The surface covered by the binder ran from the end of one helix into the adjoining loop, then across neighbouring β-strands to the face of a later helix, mixing acidic and basic side chains with a few aliphatic ones. It belonged to a bacterial HTH ArsR-type domain-containing protein, and the binder was a nanobody (VHH). Every structure described here was predicted, and every statement about binding was inferred from those predictions without any measurement.

Target sequence: MDPWVFERAARVIRVLGHPLRLRILESLEIGERNVADLQDELEANQAVISQQLAILRAEDVVAARRDGPRGYYRIIEPKVSHILDCIRQCDLPGRNDLIPLAGLAVLGAGVGDRSDGPDGPPGRRPHP

Starting nanobody: EVQLVESGGGLVQAGGSLRLSCVASGINVETNVMAWYRQPPGNERDWVATILRDRIGYADSVKGRFTVSRDNAKNTLYLQMNSLEPEDTATYYCWDLRSGIWGQGTLVTVSS

The two are predicted to dock like this:
């Protein structure tokens, strides 16, 4: 794979590593928005929205155009759509769901009983 | 290979209706961000509408008059244009965000 692909991808991923920027991008997936639209949808103030858009624009993730007195934004980085789709399609565990990964390992280890303790109680079940 | 082929453009009188189609191959219109854009003669390309799954967004200038829909089985995107006005005269393009591919465009001319 071309090293330039990794450098660009890393910059995009770094810029997307912010919850408000992800929400802005999700809104922009459905069409062009101006700052007032984003304020309404995301319940954030204008200065904060404008700051995040400037960050996205500086990395060529979004572009702006004028329509009279208003500036409208759209996504221009195709990787954003792939990343957001991955997020929507992934069945990400909640905080409490992390234990099932340990449960899978325990299930594999516990089939013969539970404990591998070196001197488990007589007559039972060591599990790892 | 990704291809987007628009059709259905033509000459129509003001107040009339027209339905545009965009047949896609190499992508999935059901899951991709798909959009309609238009380029009036001598002007920049303008956003018209975007569809992503069950969400649809429209430009203010067409809201209430234009409707985007899709047929997933035919992998086709539609633009129903009602109450057409001379200002709607443009070449209409289908666009897929993920591939960055544009269709060839279909010309819509609205005469007064």
């Amino acid at each position: 794979m071309d090293p330039w692909v990794f450098e660009r991808a890393a910059r995009v991923i770094r810029v997307l590593g912010h919850p408000l920027r992800l929400r802005i991008l999700e809104s922009l997936e459905i069409g062009e928005r101006n700052v007032a639209d984003l304020q309404d949808e995301l319940e954030a103030n204008q200065a904060v929205i404008s700051q995040q858009l400037a960050i996205l624009r500086a990395e060529d993730v979004v572009a702006a155009r004028r329509d009279g007195p208003r500036g409208y934004y759209r996504i221009i980085e195709p990787k954003v759509s792939h990343i957001l789709d991955c997020i929507r399609q992934c069945d990400l565990p909640g905080r409490n769901d992390l234990i099932p990964l340990a449960g899978l390992a325990v299930l594999g280890a516990g089939v013969g009983d539970r404990s591998d303790g070196p001197d488990g109680p007589p007559g039972r079940r060591p599990h790892p | 290979e990704v291809q987007l082929v628009e059709s259905g453009g033509g000459l129509v009188q003001a107040g009339g209706s027209l339905r545009l189609s965009c047949v896609a191959s190499g992508i999935n219109v059901e899951t991709n961000v798909m959009a309609w854009y238009r380029q009036p003669p001598g002007n920049e390309r303008d956003w018209v509408a975007t569809i992503l799954r069950d969400r649809i967004g429209y430009a203010d200038s067409v809201k209430g008059r234009f409707t985007v829909s899709r047929d997933n089985a035919k992998n086709t995107l539609y633009l129903q244009m009602n109450s057409l006005e001379p200002e709607d005269t443009a070449t209409y393009y289908c666009w897929d965000l993920r591939s960055g591919i544009w269709g060839q465009g279909t010309l819509v001319t609205v005469s007064s």

Residues were numbered sequentially along each chain, without a conventional antibody scheme. In the starting model, the binder's Val33 (CDR1) and Leu52 (CDR2) lay against target Glu29, while its Thr50 and Arg55 (CDR2) rested on target Ile30. Framework Trp47 covered the target's Gly31 and Glu32. From CDR3, Leu97 met target Ile75 and Ser81, and Arg98 engaged target Ser81, His82 and Asp85. The binder's Arg53 (CDR2) also paired with Asp85, close to the like charge of target Arg88. Each round changed the nanobody and compared the result with the reference, the best design up to that point.

As a result of T50A+R53K+L97F, the first round, much of the predicted affinity was lost. No reliable complex was obtained. Alanine shortened the CDR2 side chain resting on target Ile30, lysine replaced the guanidinium paired with target Asp85, and phenylalanine brought a rigid ring to the CDR3 contact with target Ile75 and Ser81. Any of these could have been responsible, and none was kept.

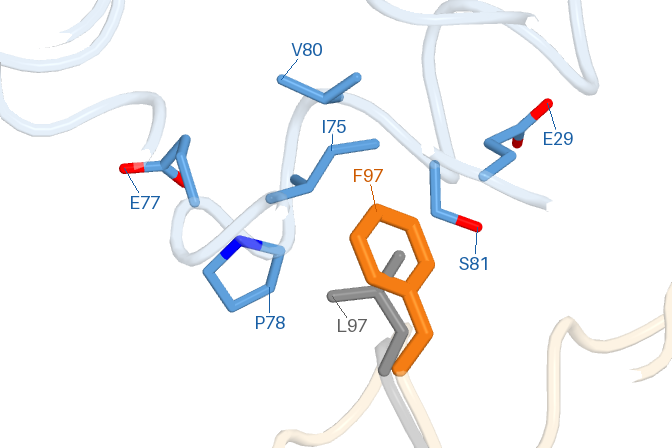
L97F overlaid on the earlier pose, with the old side chain in gray, the new one in orange and target residues, including Glu29, Ile75 and Ser81, in blue. Throughout, dashed lines are the polar contacts of just the one model drawn; a bond that most other predictions lack is treated as absent in the text.

The next round examined R55Y, and the prediction was sharply reduced binding. The binder's Arg55 had lain against target Ile30, whereas the tyrosine variant could not be placed with confidence. A flexible, charged chain presumably suited this CDR2 position better than a neutral ring, although the contact alone did not show whether shape or charge mattered.

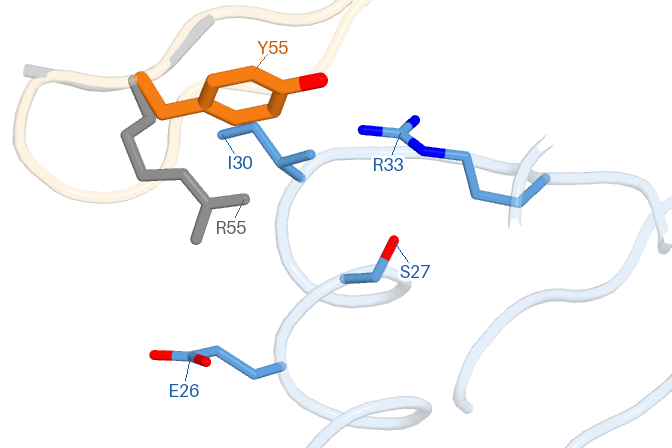
R55Y overlaid on the earlier pose, near target Glu26, Ser27, Ile30 and Arg33.

Once V33T was in the sequence, expected affinity was essentially unchanged. Threonine, similar to valine in size but more polar, only grazed target Glu29 and Ser81. The binder shifted, and in its framework Tyr37 gained a hydrogen bond and packing with target Glu32 while Asp46 formed a salt bridge with target Arg65. These may have offset the looser CDR1 contact. The reference retained valine.

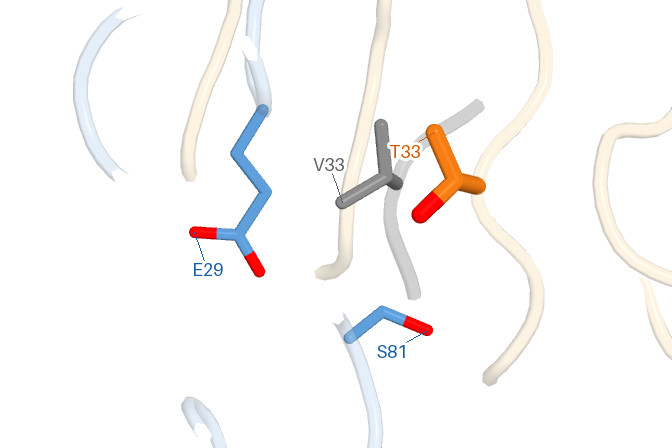
V33T with target Glu29 and Ser81.

With L52F+R55K+R98Y, predicted affinity fell steeply. The model gave no dependable arrangement of the two chains. The CDR2 changes altered the side chains on target Glu29 and Ile30, and tyrosine in CDR3 could not reproduce the salt bridge from Arg98 to target Asp85. That lost charge was a plausible cause, but the round did not isolate it.

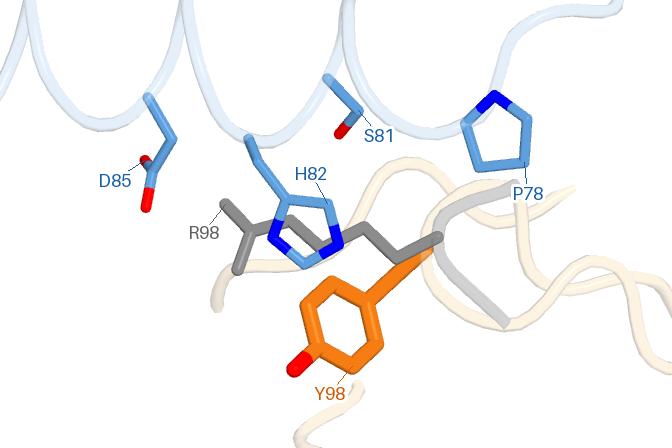
R98Y overlaid on the earlier pose, beside target Pro78, Ser81, His82 and Asp85.

For I51V+L97I+R98L, the prediction was much weaker binding. Ile51 in CDR2 had made no consistent contact with the target. In CDR3, isoleucine moved the branch point of the side chain facing target Ile75, and leucine could supply neither the hydrogen bond to target Ser81 nor the salt bridge to Asp85. No trustworthy pose emerged, and the starting design remained the reference.

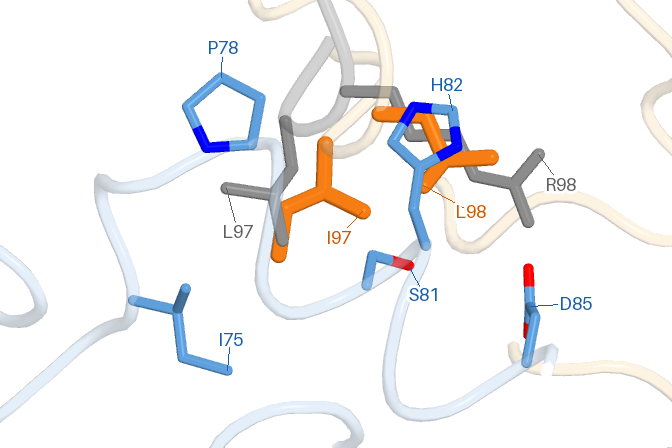
R98L and L97I with target Ile75, Pro78, Ser81, His82 and Asp85.

Once L97G was introduced, affinity was expected to be far lower. Glycine removed the whole side chain that had covered target Ile75 and Ser81, and the binder no longer docked convincingly. Because this change stood alone, it suggested that the position needed nonpolar bulk, although added flexibility in CDR3 could also have contributed.

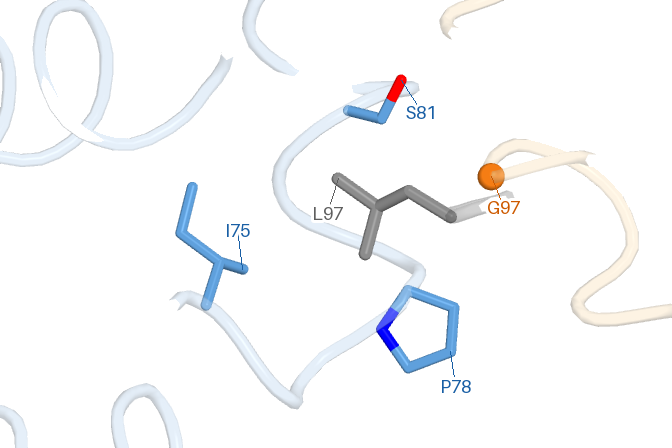
L97G near target Ile75, Pro78 and Ser81.

As a result of D54E, predicted affinity was neither appreciably gained nor lost. Neither acid at this CDR2 position contacted the target steadily. The pose nevertheless moved: the binder's Tyr37 gained a hydrogen bond to target Glu32 and its Arg55 a salt bridge to target Glu29, while its Arg98 lost the bridge to target Asp85. The exchange appeared roughly even, and the change was not adopted.

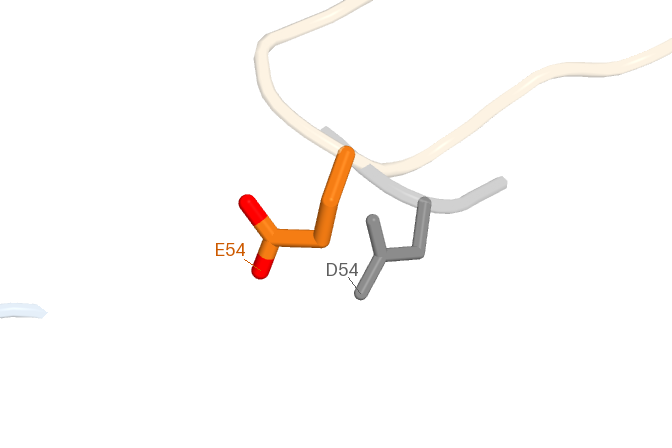
D54E, with no target residue near enough to be drawn.

The following round tested L52P, which was predicted to reduce binding severely. The binder's Leu52 had packed against target Glu29, and with proline no credible complex formed in the model. Proline has less reach, lacks a backbone NH and restricts the main chain, so it may have both removed the contact and distorted CDR2.

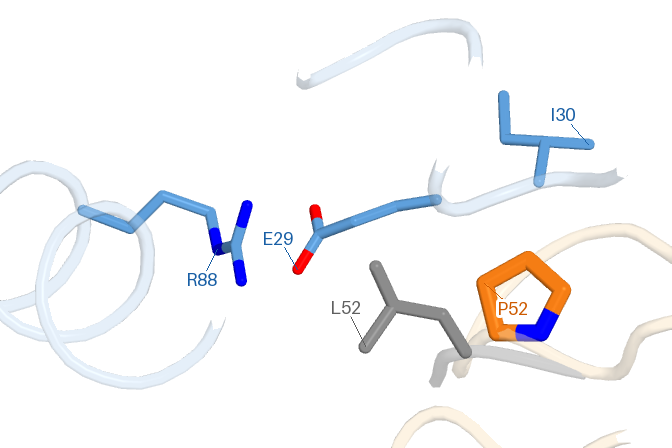
L52P with target Glu29, Ile30 and Arg88.

Once G57R was in place, expected affinity was higher. Glycine at this CDR2 position had merely brushed target Ile30. In an adjusted pose, the arginine packed against the target's Ile30 and Arg33, donated a hydrogen bond to the backbone of Ser27 and formed a salt bridge with Glu41. A long aliphatic stem ending in a charged hydrogen-bond donor seemed well matched to this mixed surface, enough to outweigh the nearby positive charge of target Arg33. This variant became the reference.

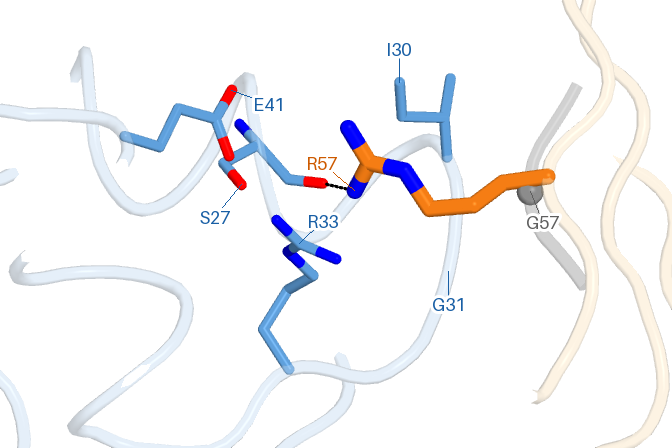
G57R with target Ser27, Ile30, Gly31, Arg33 and Glu41.

Through N32H+M34L+L97M, predicted affinity was gained. Neither CDR1 position had a steady target contact before or after. Met97 preserved the packing on target Ile75 and Ser81 and also reached Glu29, while the binder resettled with its Arg98 packed against target Asp85. The flexible, unbranched methionine offered the most direct explanation, but indirect effects from CDR1 could not be excluded. All three changes were carried forward in the new reference.

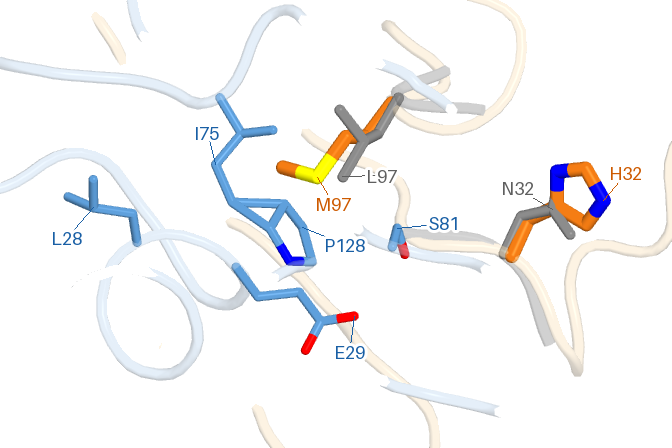
L97M and N32H with target residues including Leu28, Glu29, Ile75 and Ser81.

For R57G+M97Q+R98Y, the prediction was a large reduction in binding. Glycine gave up the CDR2 contacts around target Ser27 and Glu41, and glutamine placed a polar amide where methionine had met target Ile75. Tyrosine displaced Arg98, which by then formed salt bridges with both Glu29 and Asp85 of the target. The variant had no well-defined pose, and the damage could not be apportioned among the changes.

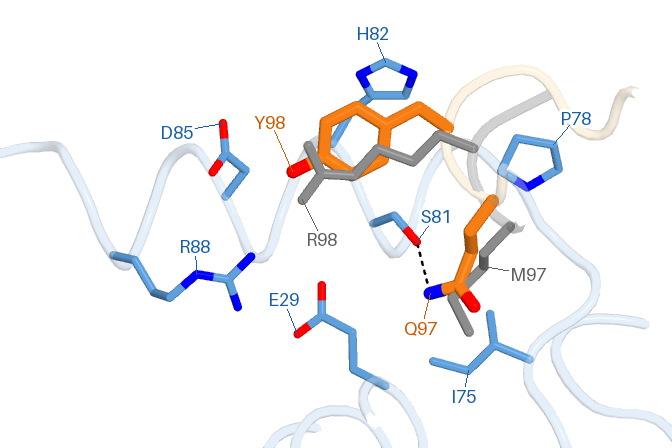
R98Y and M97Q with target residues including Glu29, Ile75, Ser81, His82 and Asp85.

Once V33I was in the sequence, affinity was expected to be much lower. Valine had fitted against target Glu29, yet one additional methylene group left the binder without a reliable placement. Since threonine had been tolerated earlier, this CDR1 site appeared more sensitive to size than to polarity.

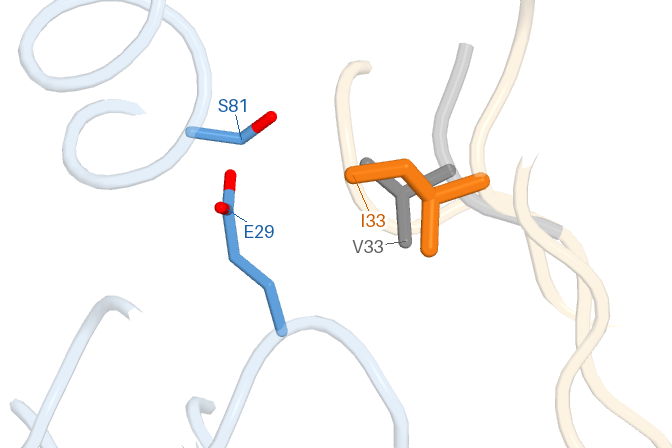
V33I beside target Glu29 and Ser81.

As a result of L52H, a large part of the predicted affinity was lost. The binder moved, and in place of leucine's packing on target Glu29, histidine made only glancing contacts with the target's Glu29, Ile30, Asp85 and Arg88. The polar ring probably lost the nonpolar fit without finding a hydrogen bond in return.

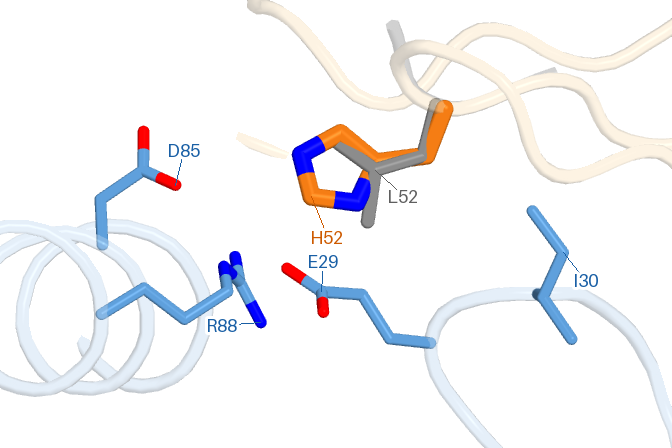
L52H with target Glu29, Ile30, Asp85 and Arg88.

The next change, V33F, was predicted to weaken binding greatly. No convincing complex was found when the aromatic ring replaced valine against target Glu29. This agreed with the isoleucine result in pointing to little spare room at that CDR1 position, and the reference stood.

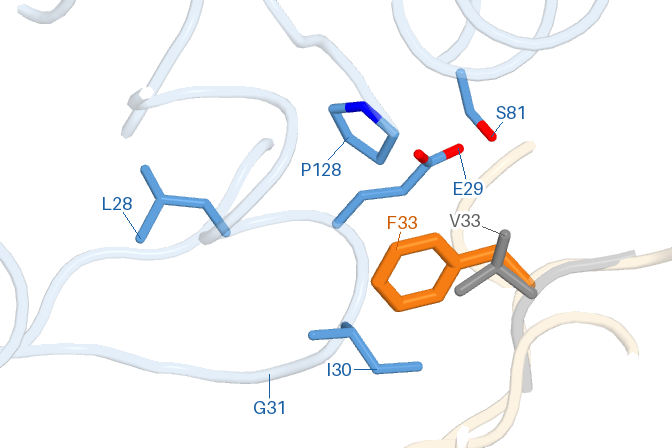
V33F overlaid on the earlier pose, near target residues including Leu28, Glu29, Ile30 and Ser81.

Once L52F was introduced on its own, expected affinity was about the same. Phenylalanine maintained the packing on target Glu29 and extended it to Arg88, but the accompanying shift brought the binder's Arg53 near that same positive residue. Added packing and repulsion may have cancelled, and leucine was retained. The result also suggested that L52F was not the main liability in the earlier L52F+R55K+R98Y variant, although the reference had since changed.

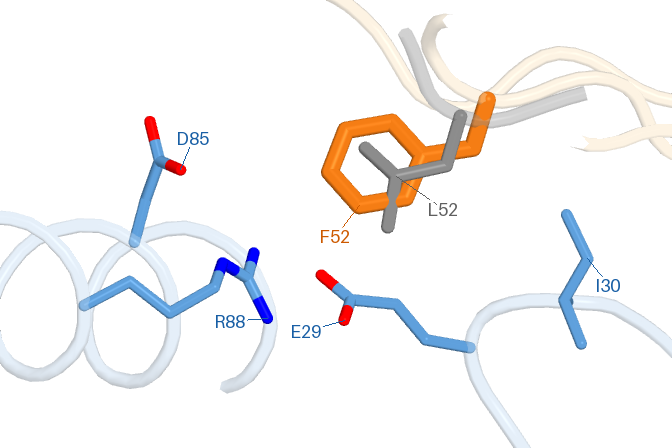
L52F with target Glu29, Ile30, Asp85 and Arg88.

With V33L+R53K+R57I, predicted affinity dropped heavily. The model could not settle on a pose. The binder's Arg53 had been only lightly touching target Asp85 and Gln89, so the other changes were the likelier causes: leucine enlarged the apparently confined side chain at target Glu29, and isoleucine could not make the polar contacts with target Ser27 and Glu41. Their effects were not separated.

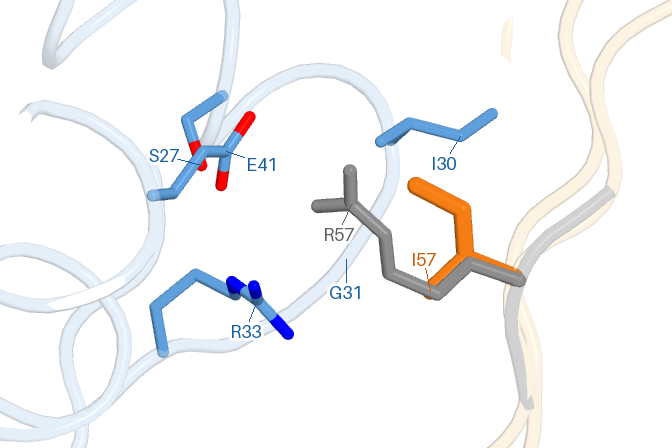
R57I overlaid on the earlier pose, with target Ser27, Ile30, Gly31, Arg33 and Glu41.

When R57H was examined, the prediction was greatly reduced binding. Histidine still packed on target Ile30 but lost the interactions with target Ser27, Arg33 and Glu41. In the altered pose, the binder's Trp47 and Thr50 gained packing and a backbone hydrogen bond, respectively, at target Ile30, and its Leu52 reached target Ser81. However, binder Val33 left target Glu29, Tyr37 lost its hydrogen bond to target Glu32, and Trp47 came off target Gly31. Covering Ile30 apparently could not substitute for the reach and charge of arginine.

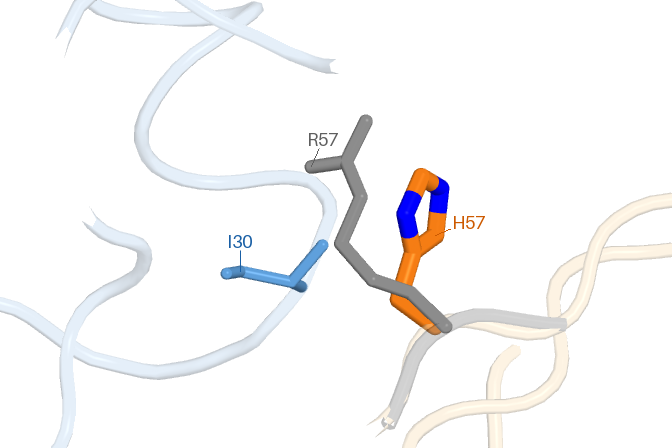
R57H beside target Ile30, with the previous binder overlaid on the new pose.

Once I51V was in the sequence, expected affinity was higher. Ile51 in CDR2 had only skimmed target Ile30, and valine made no steady contact, so direct interactions did not explain the gain. The pose shifted, perhaps because the smaller side chain let the loop sit differently. This change, previously tested only alongside two CDR3 changes, was kept.

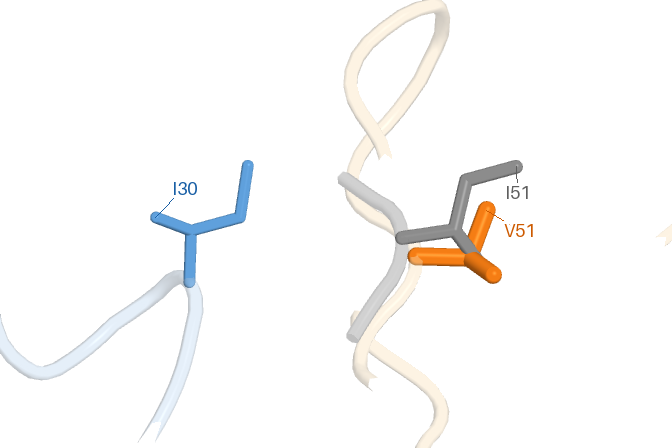
I51V near target Ile30.

That variant was the best design overall. It carried N32H+M34L+I51V+G57R+L97M and was predicted to bind far better than the starting nanobody, although its interface was modelled with only moderate confidence.

Final nanobody: EVQLVESGGGLVQAGGSLRLSCVASGINVETHVLAWYRQPPGNERDWVATVLRDRIRYADSVKGRFTVSRDNAKNTLYLQMNSLEPEDTATYYCWDMRSGIWGQGTLVTVSS

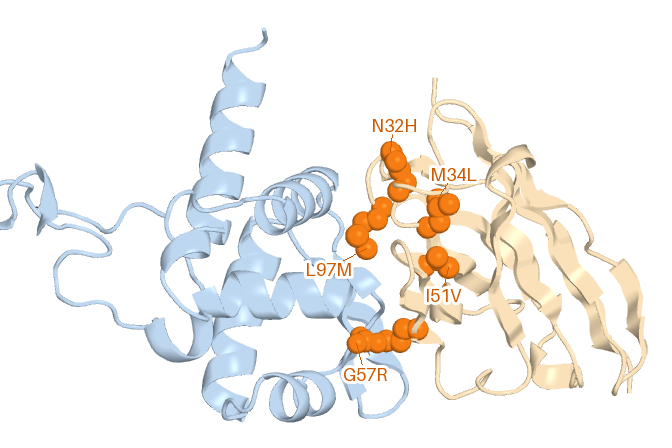
The final complex, with the target in pale blue, the binder in pale orange and the side chains that differ from the start as orange spheres.

Taken together, the predictions favored a binder that enclosed target Glu29 and Ile30 and placed an arginine on either side. Binder Arg57 lay across target Ile30 and hydrogen-bonded to the Ser27 backbone, though its salt bridge with Glu41 was absent from the final model. Binder Arg98 paired with target Glu29 and Asp85 and hydrogen-bonded to Ser81 and His82. Every variant replacing it fared badly, although always in company with other changes. Further support came from binder Arg53 at target Asp85, Thr50 and Arg55 on target Ile30, and the framework, with Trp47 and Tyr37 at the target's Gly31–Glu32 loop and Asp46 at its Arg65.

Between the flanking arginines, the models preferred closely fitted, mostly nonpolar side chains: a residue no larger than valine at binder position 33, leucine or phenylalanine at 52, and methionine or leucine at 97 over target Ile75 and Ser81. Valine was favored at 51, apparently for indirect reasons. The predictions argued against enlarging position 33, placing proline or histidine at 52, introducing tyrosine at 55, exchanging arginine for histidine at 57, or stripping the side chain from 97.